The target was a G-D-S-L family lipolytic protein from Anaerococcus: MKIICLGDSFTEGYLVDKGYTEYLKDAGHQVINLGINGDRTSGMLERFVPEVCDVQIIFGGSNDTFDNISPENIFANIKEILSKSLGEKNIVIIPPLMELESAYPRYEINNRTINELGYLIKSLDVSIVDARKIEPSYIDGLHMRQDFHKKLADEILQAI

The starting design was a 63-residue helical minibinder: SEEERAEAYKQELLEKYGDNPLKQFVVLQIIAKHGDDLAKLEEAAEKAGLDNLTDEELMRKYI

Co-folded model of the target and the binder:
């Protein structure tokens, strides 16, 4: 299948040798990786050029939380991307939570936004992968090791 | 001890950069990667450019 992945550092594959998009390629799919490290949903929307594909993946919102962007505004950007998508099937990924019990209190603030965003995304009539349910494997409390990316790819393959 | 000096340096970094969420994130990344290796902590903190990069540059580089 032709799979287009719109996202941020998780999609670009920052800090890992093989991100989830590479595992999708290993499964025999044609994958276009449109991940940009540090991108927010507003940037994803701005650069989004809809293309006909079998599966459009939309995976953003983590970086927005560092800018204090409300879950409603993040959600509005995701909805606008969905409205423009030419994917036969759309999959929206709810971002994983940042490390709990961290010495960094900002993660708790960010996680509240991610959970509210997750609630809003679950109201959509679209295929959803909830990355909060995947066992985390933190490098730095935000970015994940390769085993998380493998499990994420497995969840995506089940939703296709 | 080396571990005690490394811990003191970690606390210095967290205090100096605690008011900027992105800089604090980068400090925590450095700490997680290098543990109690003071020389590596100092080298990584210097190379991170925390005094010289904008928030946008930090976001693009580390997030």
């Amino acid at each position: 299948m032709k799979i287009i992945c719109l996202g941020d550092s998780f999609t670009e594959g920052y800090l890992v040798d093989k991100g989830y998009t590479e595992y999708l390629k290993d499964a025999g799919h044609q994958v276009i990786n449109l991940g940009i490290n540090g991108d927010r949903t507003s940037g994803m929307l701005e650069r989004f050029v809809p293309e006909v594909c079998d599966v459009q993946i939309i995976f953003g919102g983590s970086n927005d939380t560092f800018d204090n962007i409300s879950p409603e505004n993040i959600f509005a950007n995701i909805k606008e991307i969905l409205s423009k998508s030419l994917g036969e099937k759309n999959i929206v990924i709810i971002p994983p939570l940042m490390e709990l019990e961290s010495a960094y209190p900002r993660y708790e603030i960010n996680n509240r936004t991610i959970n509210e965003l997750g609630y809003l995304i679950k109201s959509l009539d679209v295929s959803i992968v909830d990355a909060r349910k995947i066992e985390p494997s933190y490098i730095d409390g935000l970015h994940m090791r390769q085993d998380f990316h493998k499990k994420l790819a497995d969840e995506i393959l089940q939703a296709i | 001890s080396e571990e005690e000096r490394a811990e003191a340096y970690k606390q210095e970094l967290l205090e100096k950069y605690g008011d900027n969420p992105l800089k604090q994130f980068v400090v925590l990344q450095i700490i997680a990667k290098h543990g109690d290796d003071l020389a590596k902590l100092e080298e990584a903190a210097e190379k991170a450019g925390l005094d010289n990069l904008t928030d946008e540059e930090l976001m693009r580089k580390y997030i």

The site on the target consisted mostly of loops, with a few helical residues. It offered nonpolar and aromatic side chains, including Y14, F66, Y104, I139 and L142, alongside polar S9 and H143 and charged D39, R40, D67 and D140. Every structure and binding outcome here was predicted by computer, not measured. Each candidate was built from the best sequence so far, called the working design.

The first candidate carried P21E and L28Q, both in the binder's second helix, and was predicted to perform worse against the target than the starting design. Neither sequence could be placed reliably on the target, so no contacts explained the decline. Both substitutions made nonpolar positions polar, which may have removed useful packing surface.

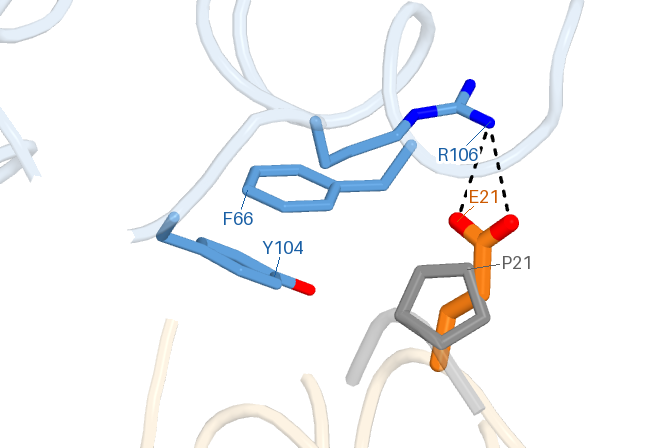
P21E near target F66, Y104 and R106, with the old side chain in gray, the new one in orange and target residues in blue. Only one of the repeated predictions is pictured each time, with dashes for its possible hydrogen bonds; the text counts only contacts that most of the models share.

When Y62L was introduced into the starting design's fourth helix, predicted binding declined. Leucine kept the position hydrophobic but gave up tyrosine's ring and hydroxyl. With the binder's placement uncertain before and after, the reason remained unclear.

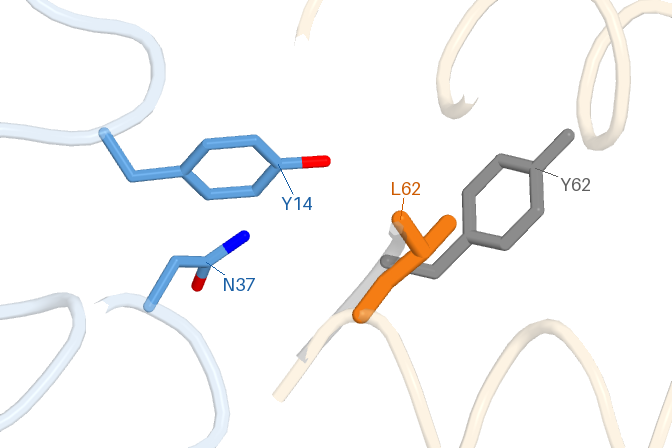
The binder's Y62L substitution, shown with target Y14 and N37.

In simulations, the Q24V variant was predicted to bind far more favorably than the starting design. The binder now took up a defined position, with V24 on its second helix grazing target A103 and Y104. So light a contact hardly explained the size of the gain, though a compact nonpolar side chain may have helped the helix settle against that loop. This became the working design.

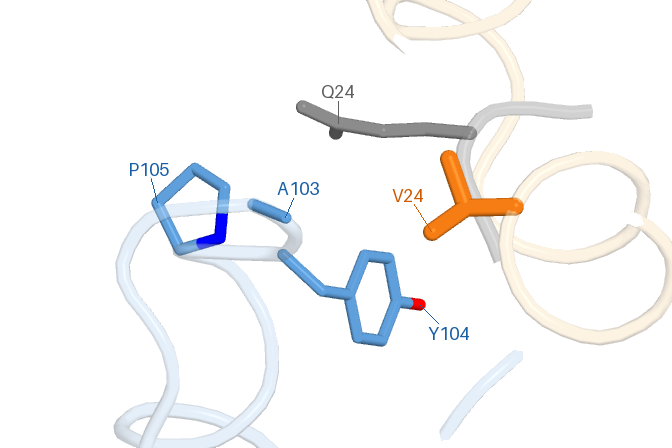
Q24V beside target residues A103, Y104 and P105.

Together, L28R and E56W sharply decreased the binder's predicted affinity. L28 had rested against target D140, while E56, on the fourth helix, had formed a salt bridge with target R40. The candidate had no dependable placement. Tryptophan could not replace that charge pairing, and arginine may have fitted poorly at 28, but their effects could not be separated.

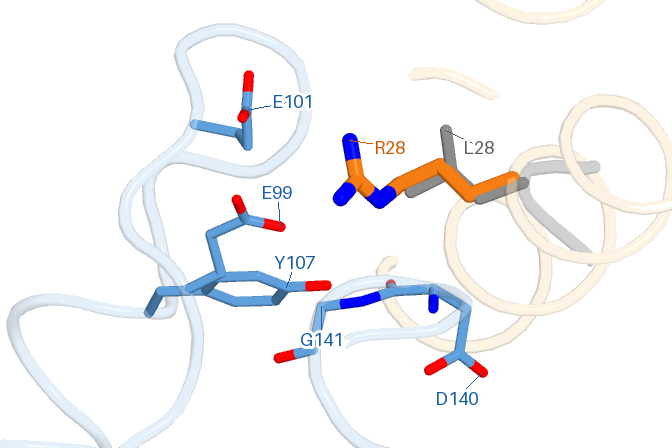
L28R overlaid on the earlier design's pose, with target E99, E101, Y107 and D140.

The candidate with L22E and Y62A was predicted to perform far worse than the working design. Binder L22 had packed against target F66, and Y62 had lightly brushed target Y14 and H143. Afterward, no clear binding arrangement emerged. A carboxylate is a poor partner for a phenyl ring's face, although losing the bulk of tyrosine could also have mattered.

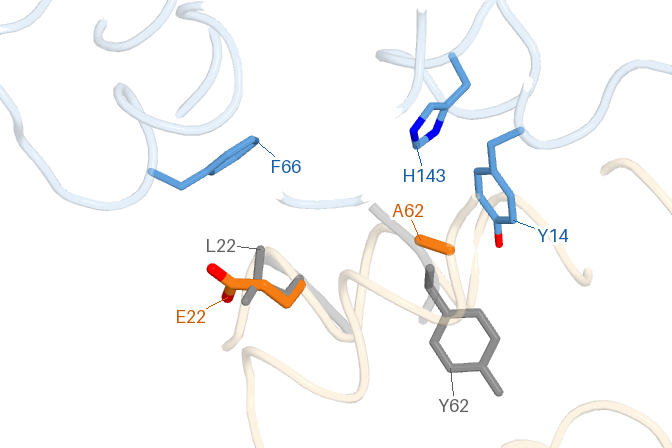
Y62A and L22E superimposed on the earlier pose, with target Y14, F66 and H143.

When F25T and I63S were introduced, predicted binding fell steeply. Binder F25 had lain against target F66, Y107, D140, G141 and L142, and the backbone of the terminal I63 had hydrogen-bonded to target S9 and H143. With smaller, polar residues at both positions, the binder lost its defined placement, perhaps because too little hydrophobic surface remained.

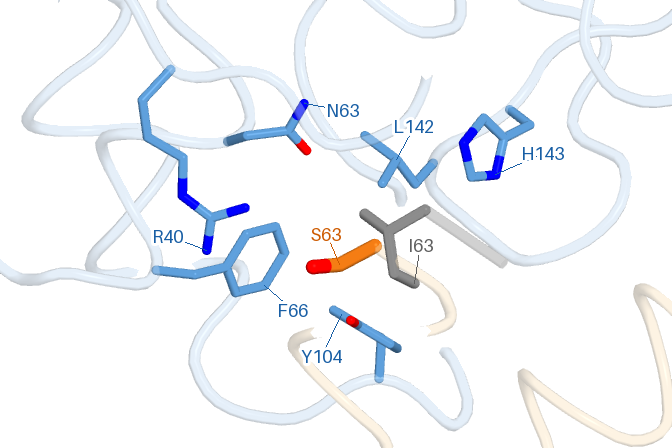
The binder's I63S substitution among target R40, N63, F66, L142 and H143.

In simulations, the variant with G18A and F25V was predicted to bind more favorably than the working design. Loop residue 18, previously without a lasting contact, now grazed target Y104. V25 kept phenylalanine's packing on target F66, Y107 and D140 but let go of G141 and L142, while binder A32 gained contact with target I139. The smaller side chain may have let the helix seat better, though alanine could have contributed. Both substitutions were carried forward.

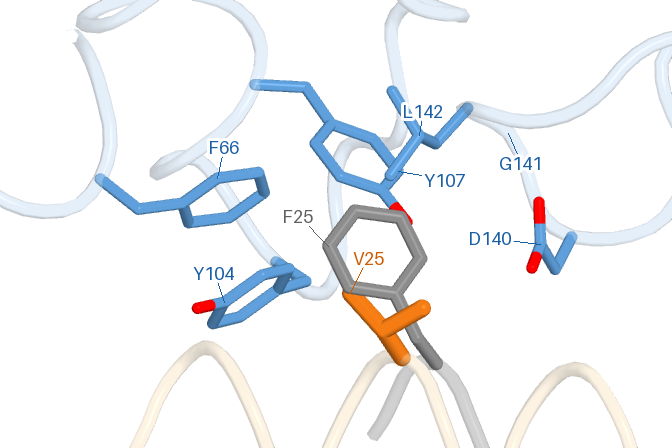
F25V with target F66, Y104, Y107, D140, G141 and L142.

The pair V24Q and R60K left predicted affinity essentially unchanged. Glutamine packed on target Y104 as valine had. Binder R60 had made a salt bridge with target D39 and a hydrogen bond to the N37 backbone, whereas lysine only skimmed N37. Arginine had also sat near the target's positive R40, so relief of repulsion may have offset those losses. Valine at 24 seemed less important in this setting than earlier, but the working design stayed as it was.

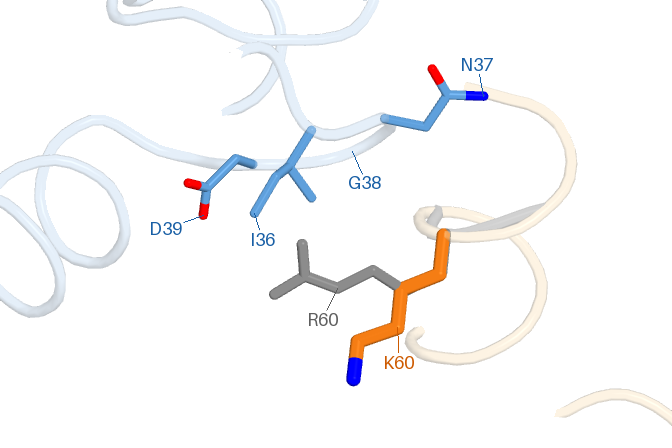
R60K alongside target I36, N37, G38 and D39.

Against the target, the form with N20L and Q29M fared far worse in the predictions. Binder N20 had made only glancing contact with target Y104, but Q29 had hydrogen-bonded to target Y14 and D140 while packing against both and L15. Methionine is similar in size to glutamine but lacks its amide, a plausible reason why this double variant found no reliable position.

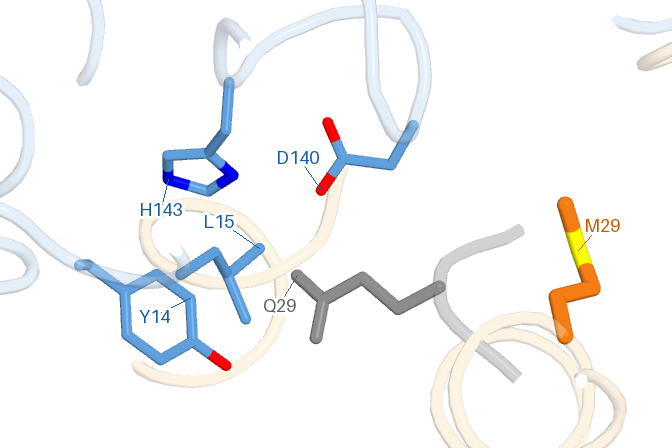
Q29M laid onto the earlier pose, with target Y14, L15, D140 and H143.

With V25Y and Q29W in the working design, computed binding dropped heavily. The packing of V25 and the hydrogen bonds of Q29 had converged on target D140, and the candidate could no longer be placed with confidence. Large rings on neighboring turns of the helix probably crowded this surface, and tryptophan could not reproduce glutamine's bonding pattern.

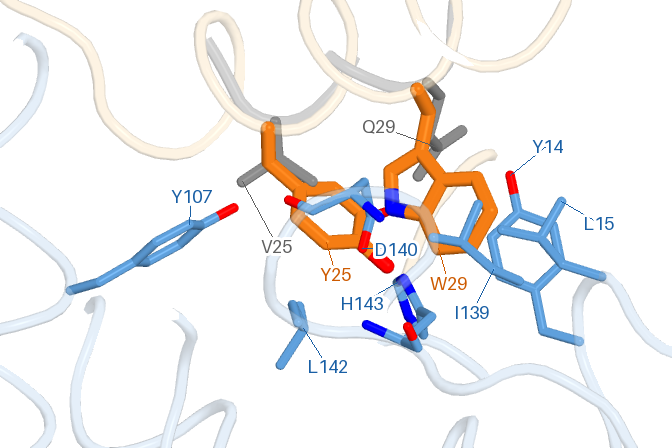
Q29W and V25Y overlaid on the earlier pose, with target Y14, L15, Y107, D140 and L142.

The variant carrying L22D and E56D was predicted to bind far less favorably than the working design. Where leucine had packed against target F66, aspartate scarcely reached it. At binder position 56, the salt bridge to target R40 vanished even though the negative charge remained. Aspartate is one methylene shorter than glutamate, which suggested that reach mattered as well as charge.

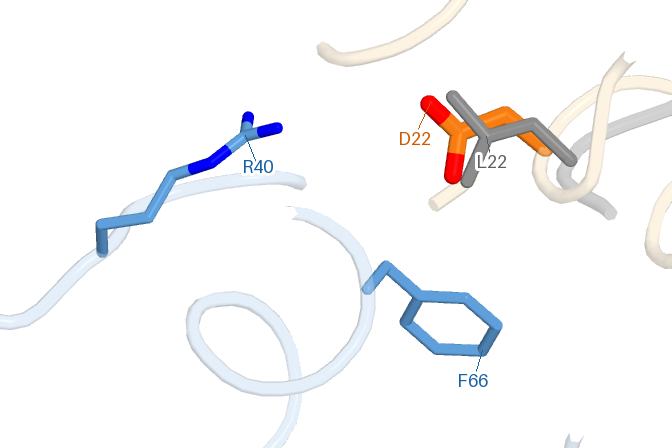
L22D shown with target R40 and F66.

On its own, I63Q greatly decreased the binder's predicted affinity. Isoleucine's hydrogen bonds to target S9 and H143 had come from its backbone, which glutamine shares, yet the complex became poorly defined. The side chain may therefore have helped to orient the end of the binder so that those bonds could form.

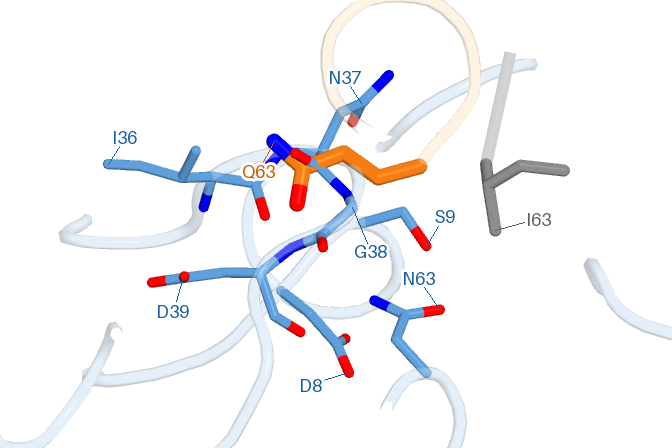
The binder's I63Q substitution superimposed on the earlier pose, with target S9, N37, G38 and N63.

The candidate combining V25F and M59R was predicted to perform far worse than the working design. F25 added target L142 and H143 to valine's contacts, but binder P21 lost target F66 and Y104, and binder L28 moved from D140 to Y104. On the fourth helix, R59 kept methionine's packing on target G38 and R40 and gained a salt bridge to D67. It also lost the G38 backbone hydrogen bond and the N63 contact, and brought positive charge near R40. Either substitution could have hurt, though the shifted contacts suggested that the ring had displaced the second helix.

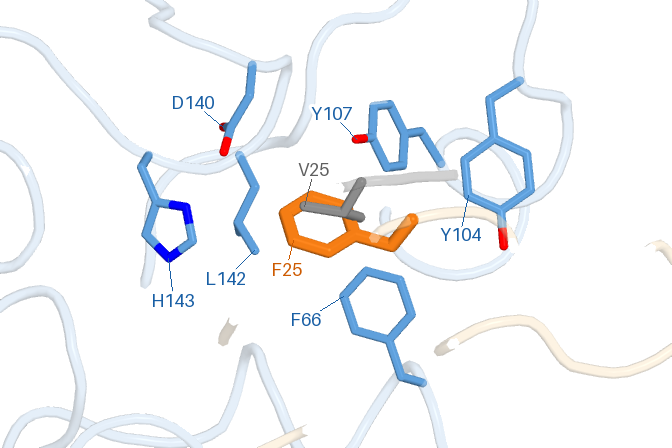
V25F among target F66, Y104, Y107, D140, L142 and H143.

When V24L and L28F were introduced, predicted binding held steady. L24 leaned on target Y104 as valine had, and F28 added Y104 to leucine's contacts with target Y107 and D140. This side of the helix seemed to have room for larger hydrophobic residues without rewarding them, and neither was kept.

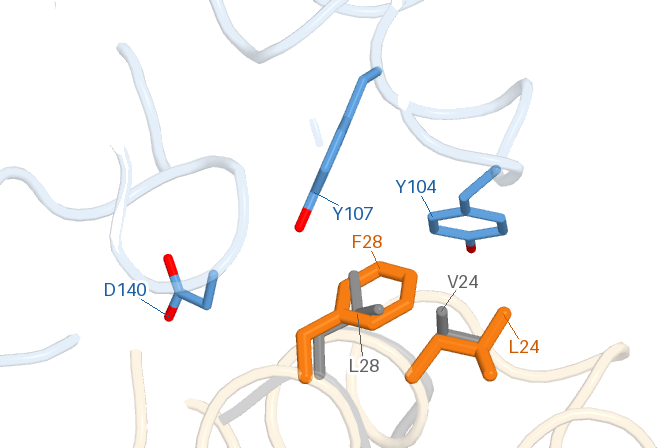
L28F and V24L beside target Y104, Y107 and D140.

In simulations, the N20F and M59Q variant was predicted to bind about as favorably as the working design. F20 lost asparagine's faint contact with target Y104. Q59 preserved the backbone hydrogen bond and packing with target G38, and exchanged packing on R40 and N63 for a hydrogen bond to R40. Meanwhile, binder V24 shifted from target Y104 to A103, and V25 from target Y107 to L100 and L142. These trades apparently balanced, and the candidate was set aside.

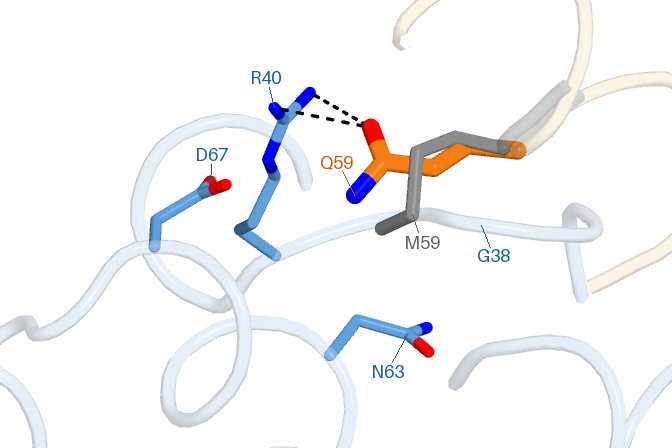
M59Q with target G38, R40, N63 and D67.

The single substitution I63T lowered the binder's expected affinity. The terminal backbone still bonded to target S9 but traded H143 for target N63 and G38. Threonine also packed on target L142, and binder M59 reached target F66. The added contacts did not make a better design, perhaps because the arrangement involving H143 was worth more.

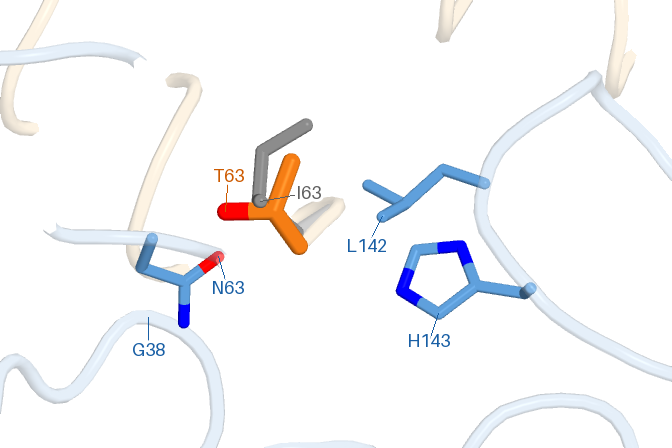
The binder's I63T substitution near target G38, N63, L142 and H143.

The form with V25L and L28G performed worse than the working design in the predictions. L25 retained valine's contacts and added target L142. Glycine, however, replaced leucine's packing on target Y107 and D140 with only marginal contact at I139 and D140, and binder A32 came away from I139. Glycine both removes a side chain and tends to destabilize helices, although extra bulk at 25 may have shared the blame.

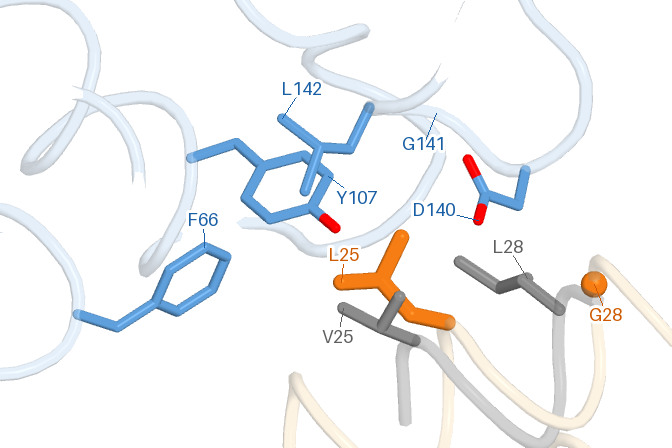
V25L and L28G with target F66, Y107, D140, G141 and L142.

When L22D and R60K went in together, predicted binding declined sharply. L22 had covered target F66 and R60 had engaged target N37 and D39, but the candidate had no trustworthy placement. R60K had been tolerated alongside V24Q, whereas every candidate with an acid at 22 had fared badly, making aspartate the likelier cause.

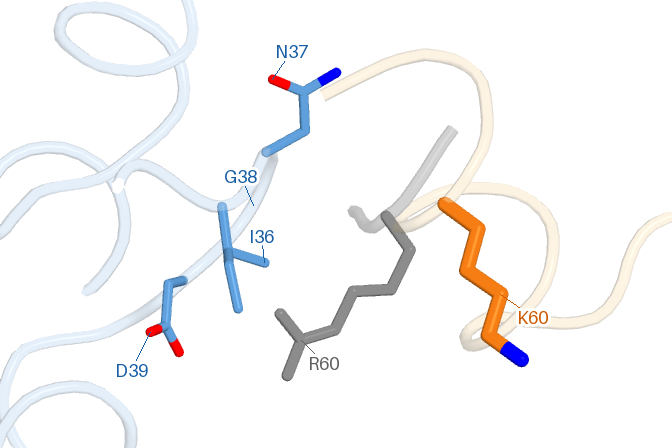
R60K shown against the target stretch from I36 to D39.

In the modelled complex, the variant with E7A and M59R was predicted to bind more favorably than the working design. Position 7, on the first helix, made no lasting target contact in either form. R59 again gave up methionine's backbone bond to target G38 and contact with N63, still packed on G38 and R40, and formed a salt bridge with D67. Binder V24 moved from target Y104 to A103, and V25 from target Y107 to L100 and L142. The salt bridge may have outweighed repulsion from R40, though an indirect effect of E7A remained possible. The result also pointed to V25F as the trouble in the earlier pairing with M59R. Both E7A and M59R were kept.

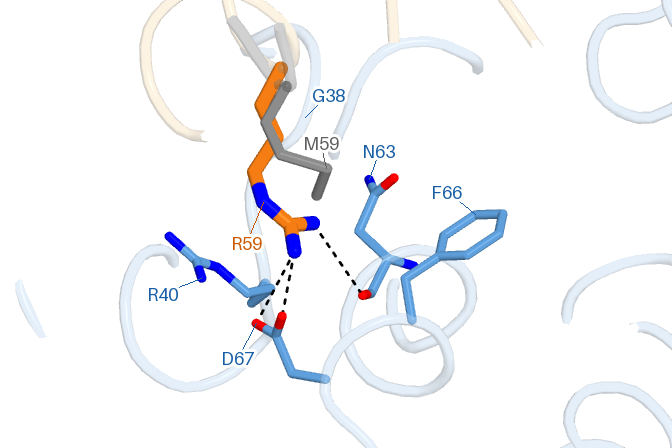
M59R among target G38, R40, N63, F66 and D67.

That candidate was the best overall, carrying E7A, G18A, Q24V, F25V and M59R, and it was predicted to bind far better than the start: SEEERAAAYKQELLEKYADNPLKVVVVLQIIAKHGDDLAKLEEAAEKAGLDNLTDEELRRKYI

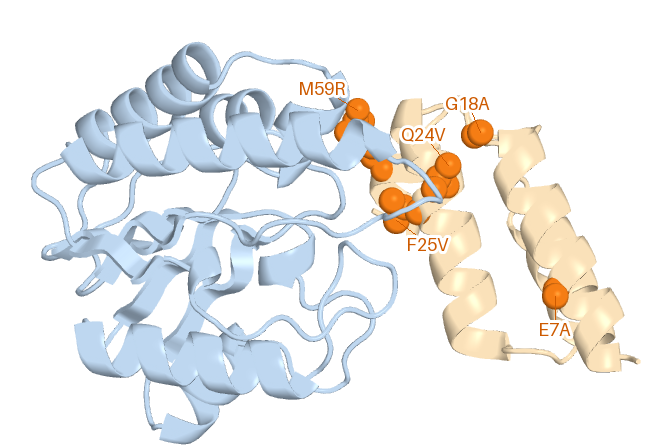
The whole final complex, with the target in pale blue, the binder in pale orange and side chains that differ from the start as orange spheres.

For this target, the predictions favored a largely nonpolar face on the binder's second helix. P21 and L22 covered target F66, V24 and L28 met A103, V25 lay against L100 and L142, and A32 reached I139. Q29 supplied a polar anchor through hydrogen bonds to target Y14 and D140. Compact valine appeared best suited to position 25, while 24 and 28 tolerated larger hydrophobic residues.

On the fourth helix, the predictions favored long side chains of complementary charge: E56 for target R40, R59 for target D67 and R60 for target D39, with some latitude at 59 and 60. At the binder's end, isoleucine outperformed every polar replacement tried, with its backbone bonded to target S9 and H143. The features to avoid, mostly inferred from paired substitutions, were an acid at 22, an aromatic ring at 25, glycine or a polar residue at 28, and the loss of Q29, E56 or Y62.